# Redesigning a minibinder against Gar1

The target is the H/ACA RNA-protein complex protein Gar1 from unclassified Theionarchaea.

Target sequence: MREIGEVVSQFNRFLICRSDRKANNYLGETVYSADGKVVGKVVDVFGPVKAPYLKILKKNGEDVKALYLKQKPRGTHHHPNKRYIKVA

Starting binder: PISVEELKNLLMNVVRNEDAEIYESMKGSFLIDFPNDAIYVFFEGDRVGVIPLIVKDEELVERIMREIEEALQ

The two are predicted to dock like this:
Amino acid sequence: MREIGEVVSQFNRFLICRSDRKANNYLGETVYSADGKVVGKVVDVFGPVKAPYLKILKKNGEDVKALYLKQKPRGTHHHPNKRYIKVA
Amino acid sequence: PISVEELKNLLMNVVRNEDAEIYESMKGSFLIDFPNDAIYVFFEGDRVGVIPLIVKDEELVERIMREIEEALQ
């Protein structure tokens, strides 16, 4: 798992996390605690590009200090091996 | 209910004399970014939430939050 941010605030069912400049790629992703339990999903990315924040909707109301993404079995950031094939 | 554009204009007016920048997200939320402080403003349904994220100057942040709330009335 890869750490994507540290929790800096929370309110209601949301966590606010300082993140990195790839934060827009995290929108919609499921995030996990350090022990691999589901924490929730990224529902907003805001702030400056170099110092963004994430808004996380908590699934279970767990309090955590840091958030993680699970690494996918294949590289998810590989350049697209999908090439469109023009037909006619 | 206030629109995203109306909220943006409200926030720009509230901080017009402050050393602040406003960032709008794709979800229509805003960060008010001061040199040492930050305030997050967002919609929850047809209501507006205002949350202090970084507070170094408590008097500044409290004043700005009050001005936002007053302008929303």

Every structure here is a computed model, and every effect on binding is predicted from those models rather than measured.

## The sheet face and its loops

The first variant, Phe42→Ile in the binder's third strand, ranks worse than the starting design, which remains the incumbent. Phe42 rests against target Phe11, whereas the isoleucine version cannot be placed reliably on Gar1. A short, branched side chain probably meets that ring less well than phenylalanine does.

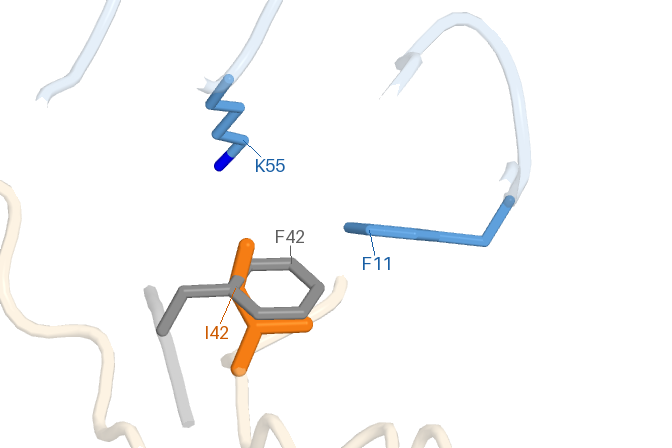
Phe42→Ile beside target Phe11 and Lys55, with the old side chain gray, the new one orange and target residues blue. Only one of the repeated predictions is pictured each time, with dashes for its possible hydrogen bonds; the discussion ignores those that don't recur across predictions.

Lys27→Gln, in the loop after the binder's first strand, is predicted to stabilize the complex and joins the incumbent. Both side chains lie against target Leu27 and Asp44, so the contacts do not explain the gain. A positive charge is apparently unnecessary here, despite the nearby aspartate.

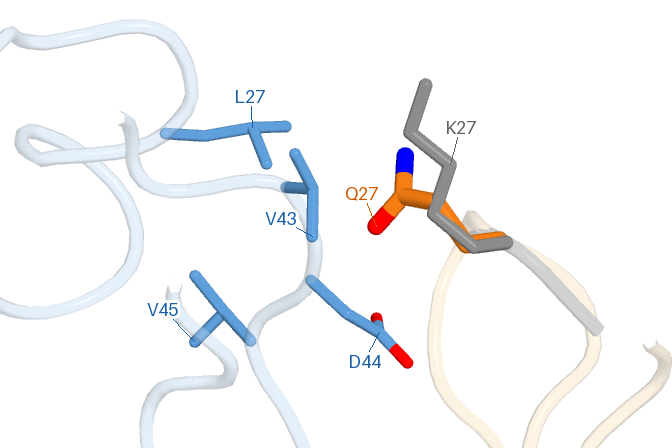
Lys27→Gln with target Leu27, Val43, Asp44 and Val45.

Together, Ser29→Asn in the second strand, Tyr40→Ile in the third and Ile54→Phe in a loop rank far worse. In the incumbent, binder Ser29 and Tyr40 both hydrogen-bond to target Asp44, and the tyrosine also contacts target Phe11, Ile16, Phe46 and Lys55. Binder Ile54 only grazes target Arg18 and Tyr53. The variant has no trustworthy bound arrangement. Losing the tyrosine's ring and hydroxyl is a plausible cause, but the three changes cannot be separated.

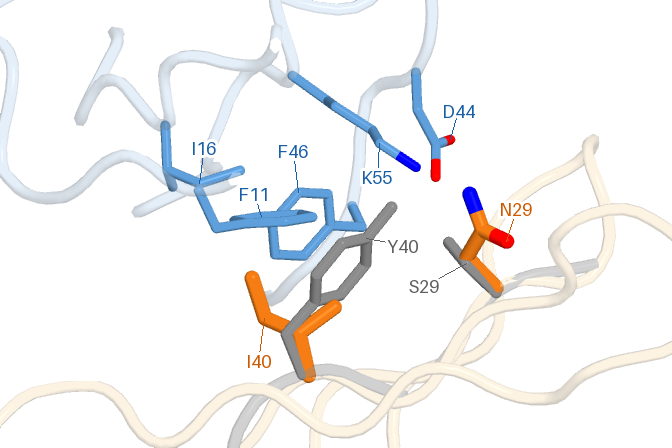
Tyr40→Ile and Ser29→Asn, overlaid on the earlier pose, with target Phe11, Asp44, Phe46 and Lys55.

The binder loop change Arg16→Lys ranks about the same and is not kept. It preserves the positive charge, and neither side chain engages Gar1 consistently.

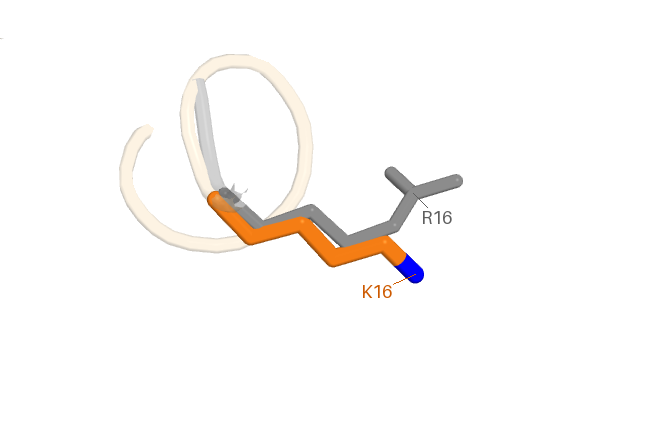
Arg16→Lys, with the old binder overlaid on the new pose and no target residue close enough to draw.

Lys56→Gly, in another binder loop, is predicted to diminish binding. Neither residue holds a contact with Gar1, but binder Gln27 loses touch with target Leu27. Glycine's extra backbone freedom may disturb the interface indirectly.

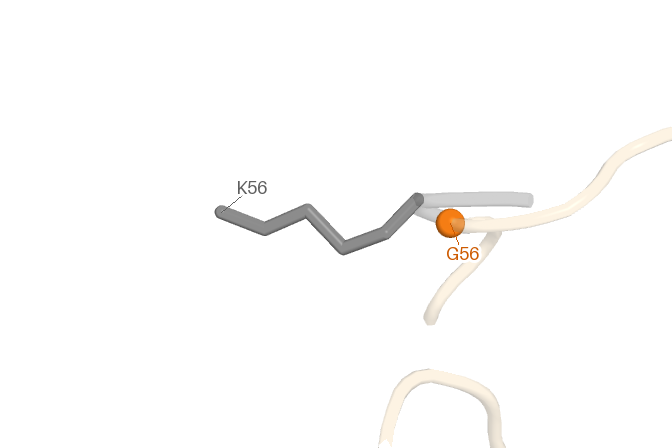
Lys56→Gly, with no target residue near enough to show.

With Ser25→Gln in its first strand, the binder ranks far worse. The serine hydrogen-bonds to target Asp44 while tucked against target Phe46, and the glutamine variant finds no convincing placement. Glutamine can also donate hydrogen bonds, but is probably too long for this spot.

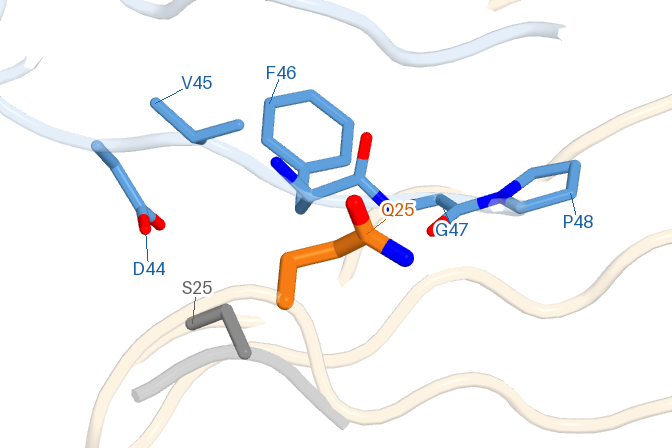
Ser25→Gln, overlaid on the earlier pose, with target Asp44 through Pro48.

Leu31→Ala, in the binder's second strand, is predicted to destabilize the complex. Leucine covers target Phe46, Gly47 and Tyr53, while alanine reaches only Phe46, and binder Gln27 again parts from target Leu27. New contacts appear, from binder Lys8 and Met12 to target Val87 and from binder Glu21 to target Lys86, but they seem not to make up for the lost hydrophobic packing.

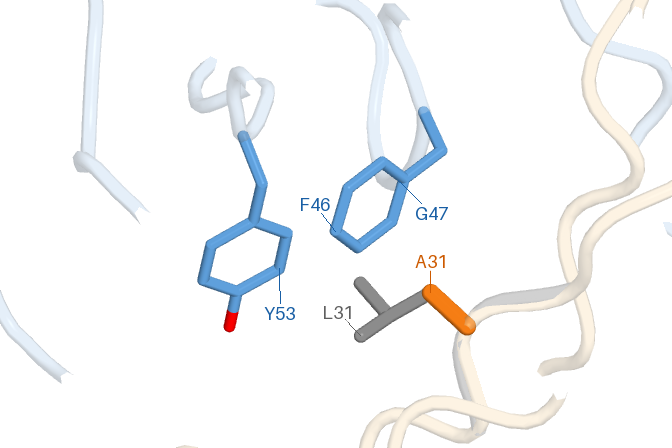
Leu31→Ala with target Phe46, Gly47 and Tyr53, the old binder overlaid on the new pose.

## The first helix and the strands

Lys8→Ala, in the binder's first helix, is predicted to boost binding and is carried forward with Gln27. The lysine has no lasting partner, whereas alanine brushes target Ile85 and the binder settles into a different position. Removing a long, charged side chain may help the helix accommodate Gar1's C-terminal tail, though so light a contact is thin evidence.

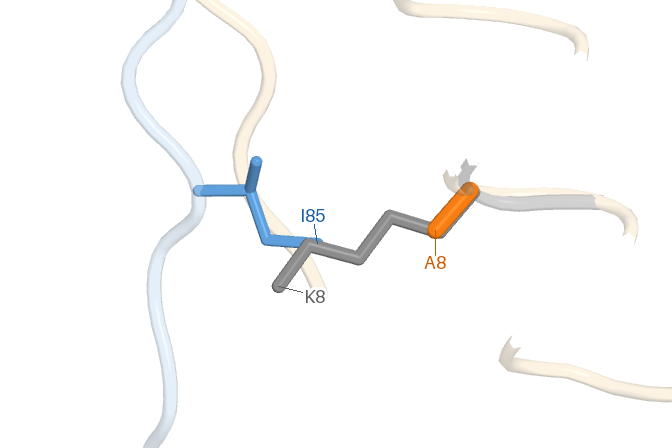
Lys8→Ala near target Ile85, the old binder overlaid on the new pose.

Back in the third strand, Phe42→Tyr ranks worse than this new incumbent. The ring still meets target Phe11, and the tyrosine adds a hydrogen bond to target Asn12. The contacts alone do not account for the loss; perhaps stripping water from the hydroxyl costs more than the bond returns.

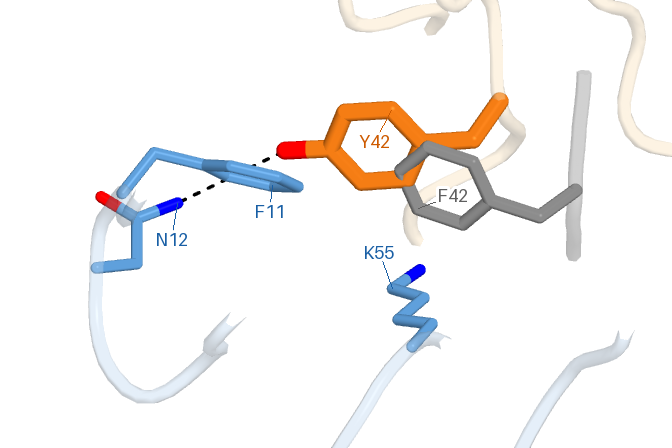
Phe42→Tyr with target Phe11, Asn12 and Lys55.

Glu24→Arg, in the binder's first strand, leaves predicted binding essentially unchanged and is not adopted. The glutamate lies against target Arg83 and shares a backbone hydrogen bond with it, while the new arginine keeps no regular contact. That pairing seems to contribute little in this incumbent.

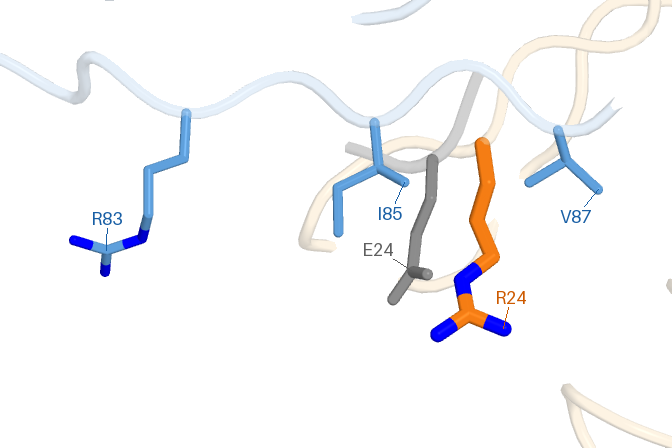
Glu24→Arg with target Arg83, Ile85 and Val87.

Next door, Ser25→Asp is predicted to destabilize the complex severely. The serine's contacts with target Asp44 and Phe46 give way to a model with no dependable docking. Aspartate would put a negative charge beside another and remove a hydrogen-bond donor. Taken with the glutamine result, this suggests that the position needs a small, neutral donor.

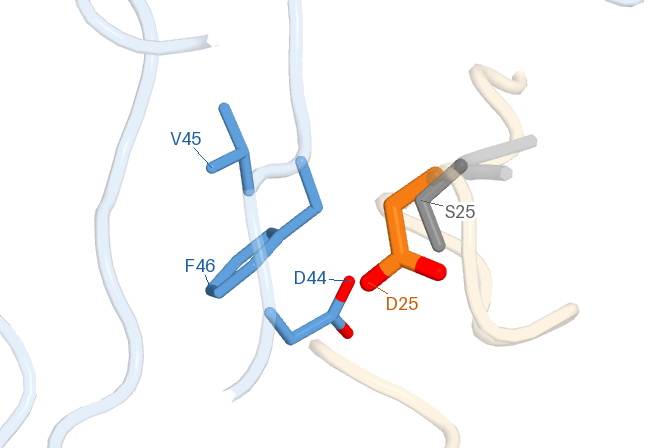
Ser25→Asp, overlaid on the earlier pose, with target Asp44, Val45 and Phe46.

Tyr23→Val, on the same strand, ranks far worse. The tyrosine lies across target Gly47, Pro48 and Tyr84, and with valine the binder's placement becomes uncertain. A glycine-proline stretch offers a good surface for a flat ring, and valine probably cannot span it.

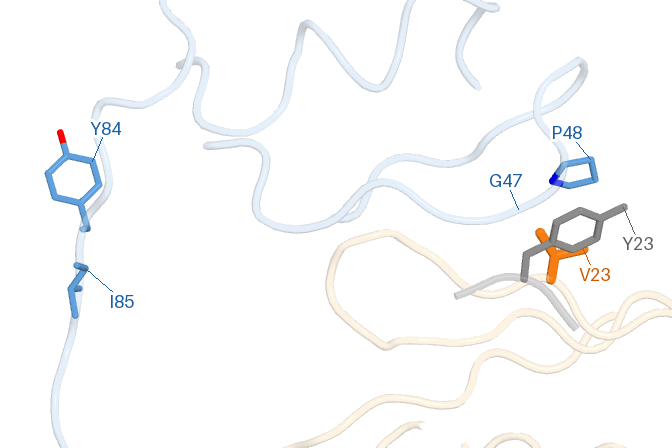
Tyr23→Val with target Gly47, Pro48, Tyr84 and Ile85.

## Around Gar1's Arg18

A variant combining Arg16→Lys and Ile54→Glu in loops with Gly49→Glu in the fourth strand ranks better, and all three changes enter the incumbent. Where Ile54 only skims the surface, binder Glu54 forms a salt bridge with target Arg18, hydrogen-bonds to target Tyr53, and nestles against that ring and target Val8. Binder Lys16 lightly contacts target Lys86, and Glu49 has no consistent partner. In the binder's helix, Ala8 and Met12 now reach target Tyr84, with Met12 also meeting target Lys86. Glu54 offers the most obvious chemical explanation, but it is never tested alone, so the gain belongs to the set.

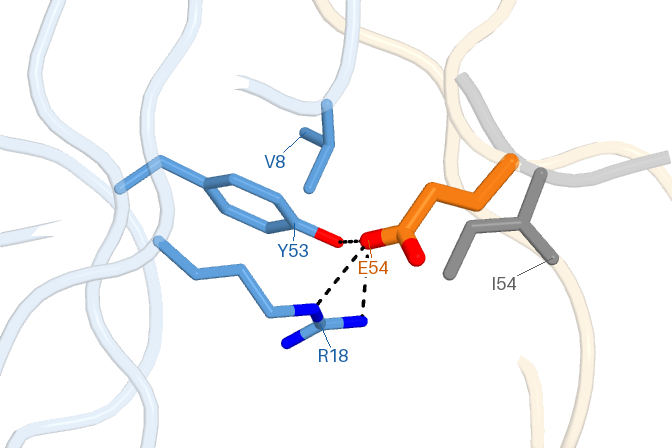
Ile54→Glu with target Val8, Arg18 and Tyr53.

Making Glu21→Asn in the first strand along with Phe42→Asn and Glu54→Lys is predicted to diminish binding. Binder position 21 trades a salt bridge with target Arg83 for contact with target Lys86, and binder Lys54 puts a positive charge near target Arg18. Binder Asn42 still touches target Phe11 and hydrogen-bonds to target Lys55. The binder also moves: its Glu44 and Glu49 reach target Phe14 and Asn12 respectively, while its Ala8 and Met12 release the tail. Losing the charge pairs probably hurts, though no single change can be blamed.

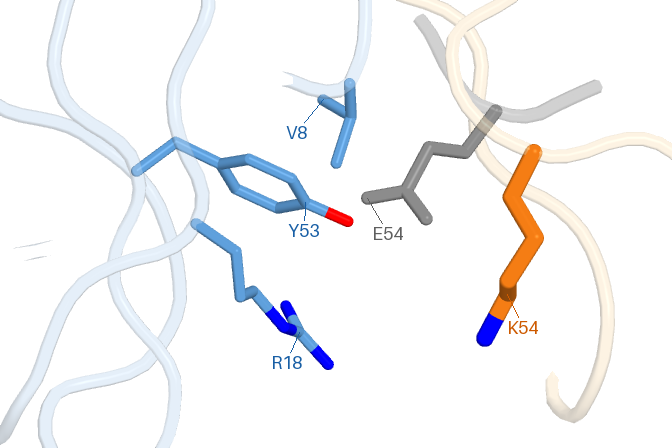
Glu54→Lys with target Val8, Arg18 and Tyr53.

## Gar1's tail and central patch

Glu24→Tyr ranks worse. In the current incumbent, binder Glu24 pairs its backbone with that of target Lys82, and both touches and hydrogen-bonds to target Tyr84. The new tyrosine keeps none of this, and binder Ala8 and Met12 lose their tail contacts too. Position 24 may matter more now than when arginine was tolerated there, or the ring may simply fit less well.

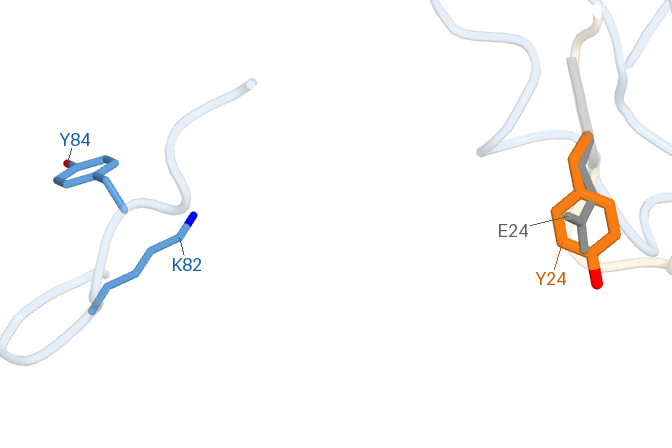
Glu24→Tyr with target Lys82 and Tyr84.

The combination of Tyr23→Phe, Glu24→Arg and Tyr40→Leu is predicted to destabilize the complex greatly. Binder Phe23 stays on target Gly47 and Pro48 but loses Arg83, and binder Arg24 lets go of the tail. Binder Leu40 meets target Phe11, Ile16 and Phe46, yet cannot make the tyrosine's hydrogen bonds to target Asp44 and Lys55. The binder shifts, and its Ala8 and Met12 again leave the tail. Both variants lacking Tyr40 rank far worse, which suggests that it matters, although each carries other changes.

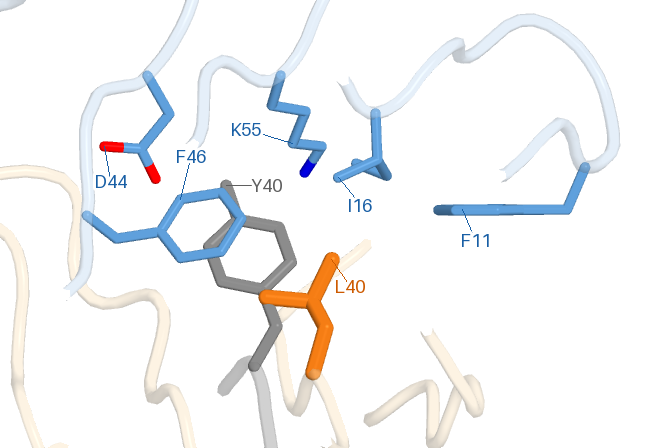
Tyr40→Leu with target Phe11, Ile16, Asp44, Phe46 and Lys55.

## The whole interface

The best design carries Lys8→Ala, Arg16→Lys, Lys27→Gln, Gly49→Glu and Ile54→Glu. It ranks far better than the start, and its interface is modelled with confidence.

Final binder: PISVEELANLLMNVVKNEDAEIYESMQGSFLIDFPNDAIYVFFEGDRVEVIPLEVKDEELVERIMREIEEALQ

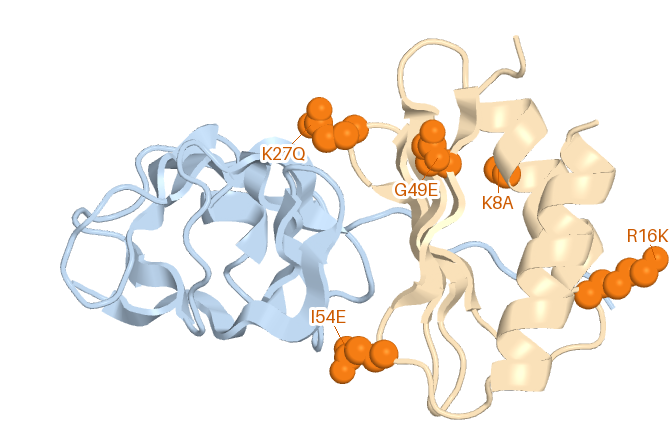
The final complex, with Gar1 pale blue, the binder pale orange and side chains that differ from the start as orange spheres.

The predictions favor a binder sheet that covers Gar1's Phe11, Phe46, Gly47 and Pro48 with aromatic and hydrophobic side chains: tyrosine at binder position 23, leucine at 31, phenylalanine at 42 and probably tyrosine at 40. Target Asp44 is best served by neutral donors, above all the binder's small Ser25, supported by its Ser29 and Tyr40. Nearby, glutamine is preferred to lysine at binder position 27.

At the edges, the models favor alanine at binder position 8 and, with less direct evidence, glutamates at 54, 21 and 24, facing target Arg18, Arg83 and Tyr84 respectively. They argue against a longer or acidic residue at binder position 25, smaller side chains at 23 or 31, isoleucine or tyrosine at 42, tyrosine at 24, glycine at 56 and probably a positive charge beside target Arg18.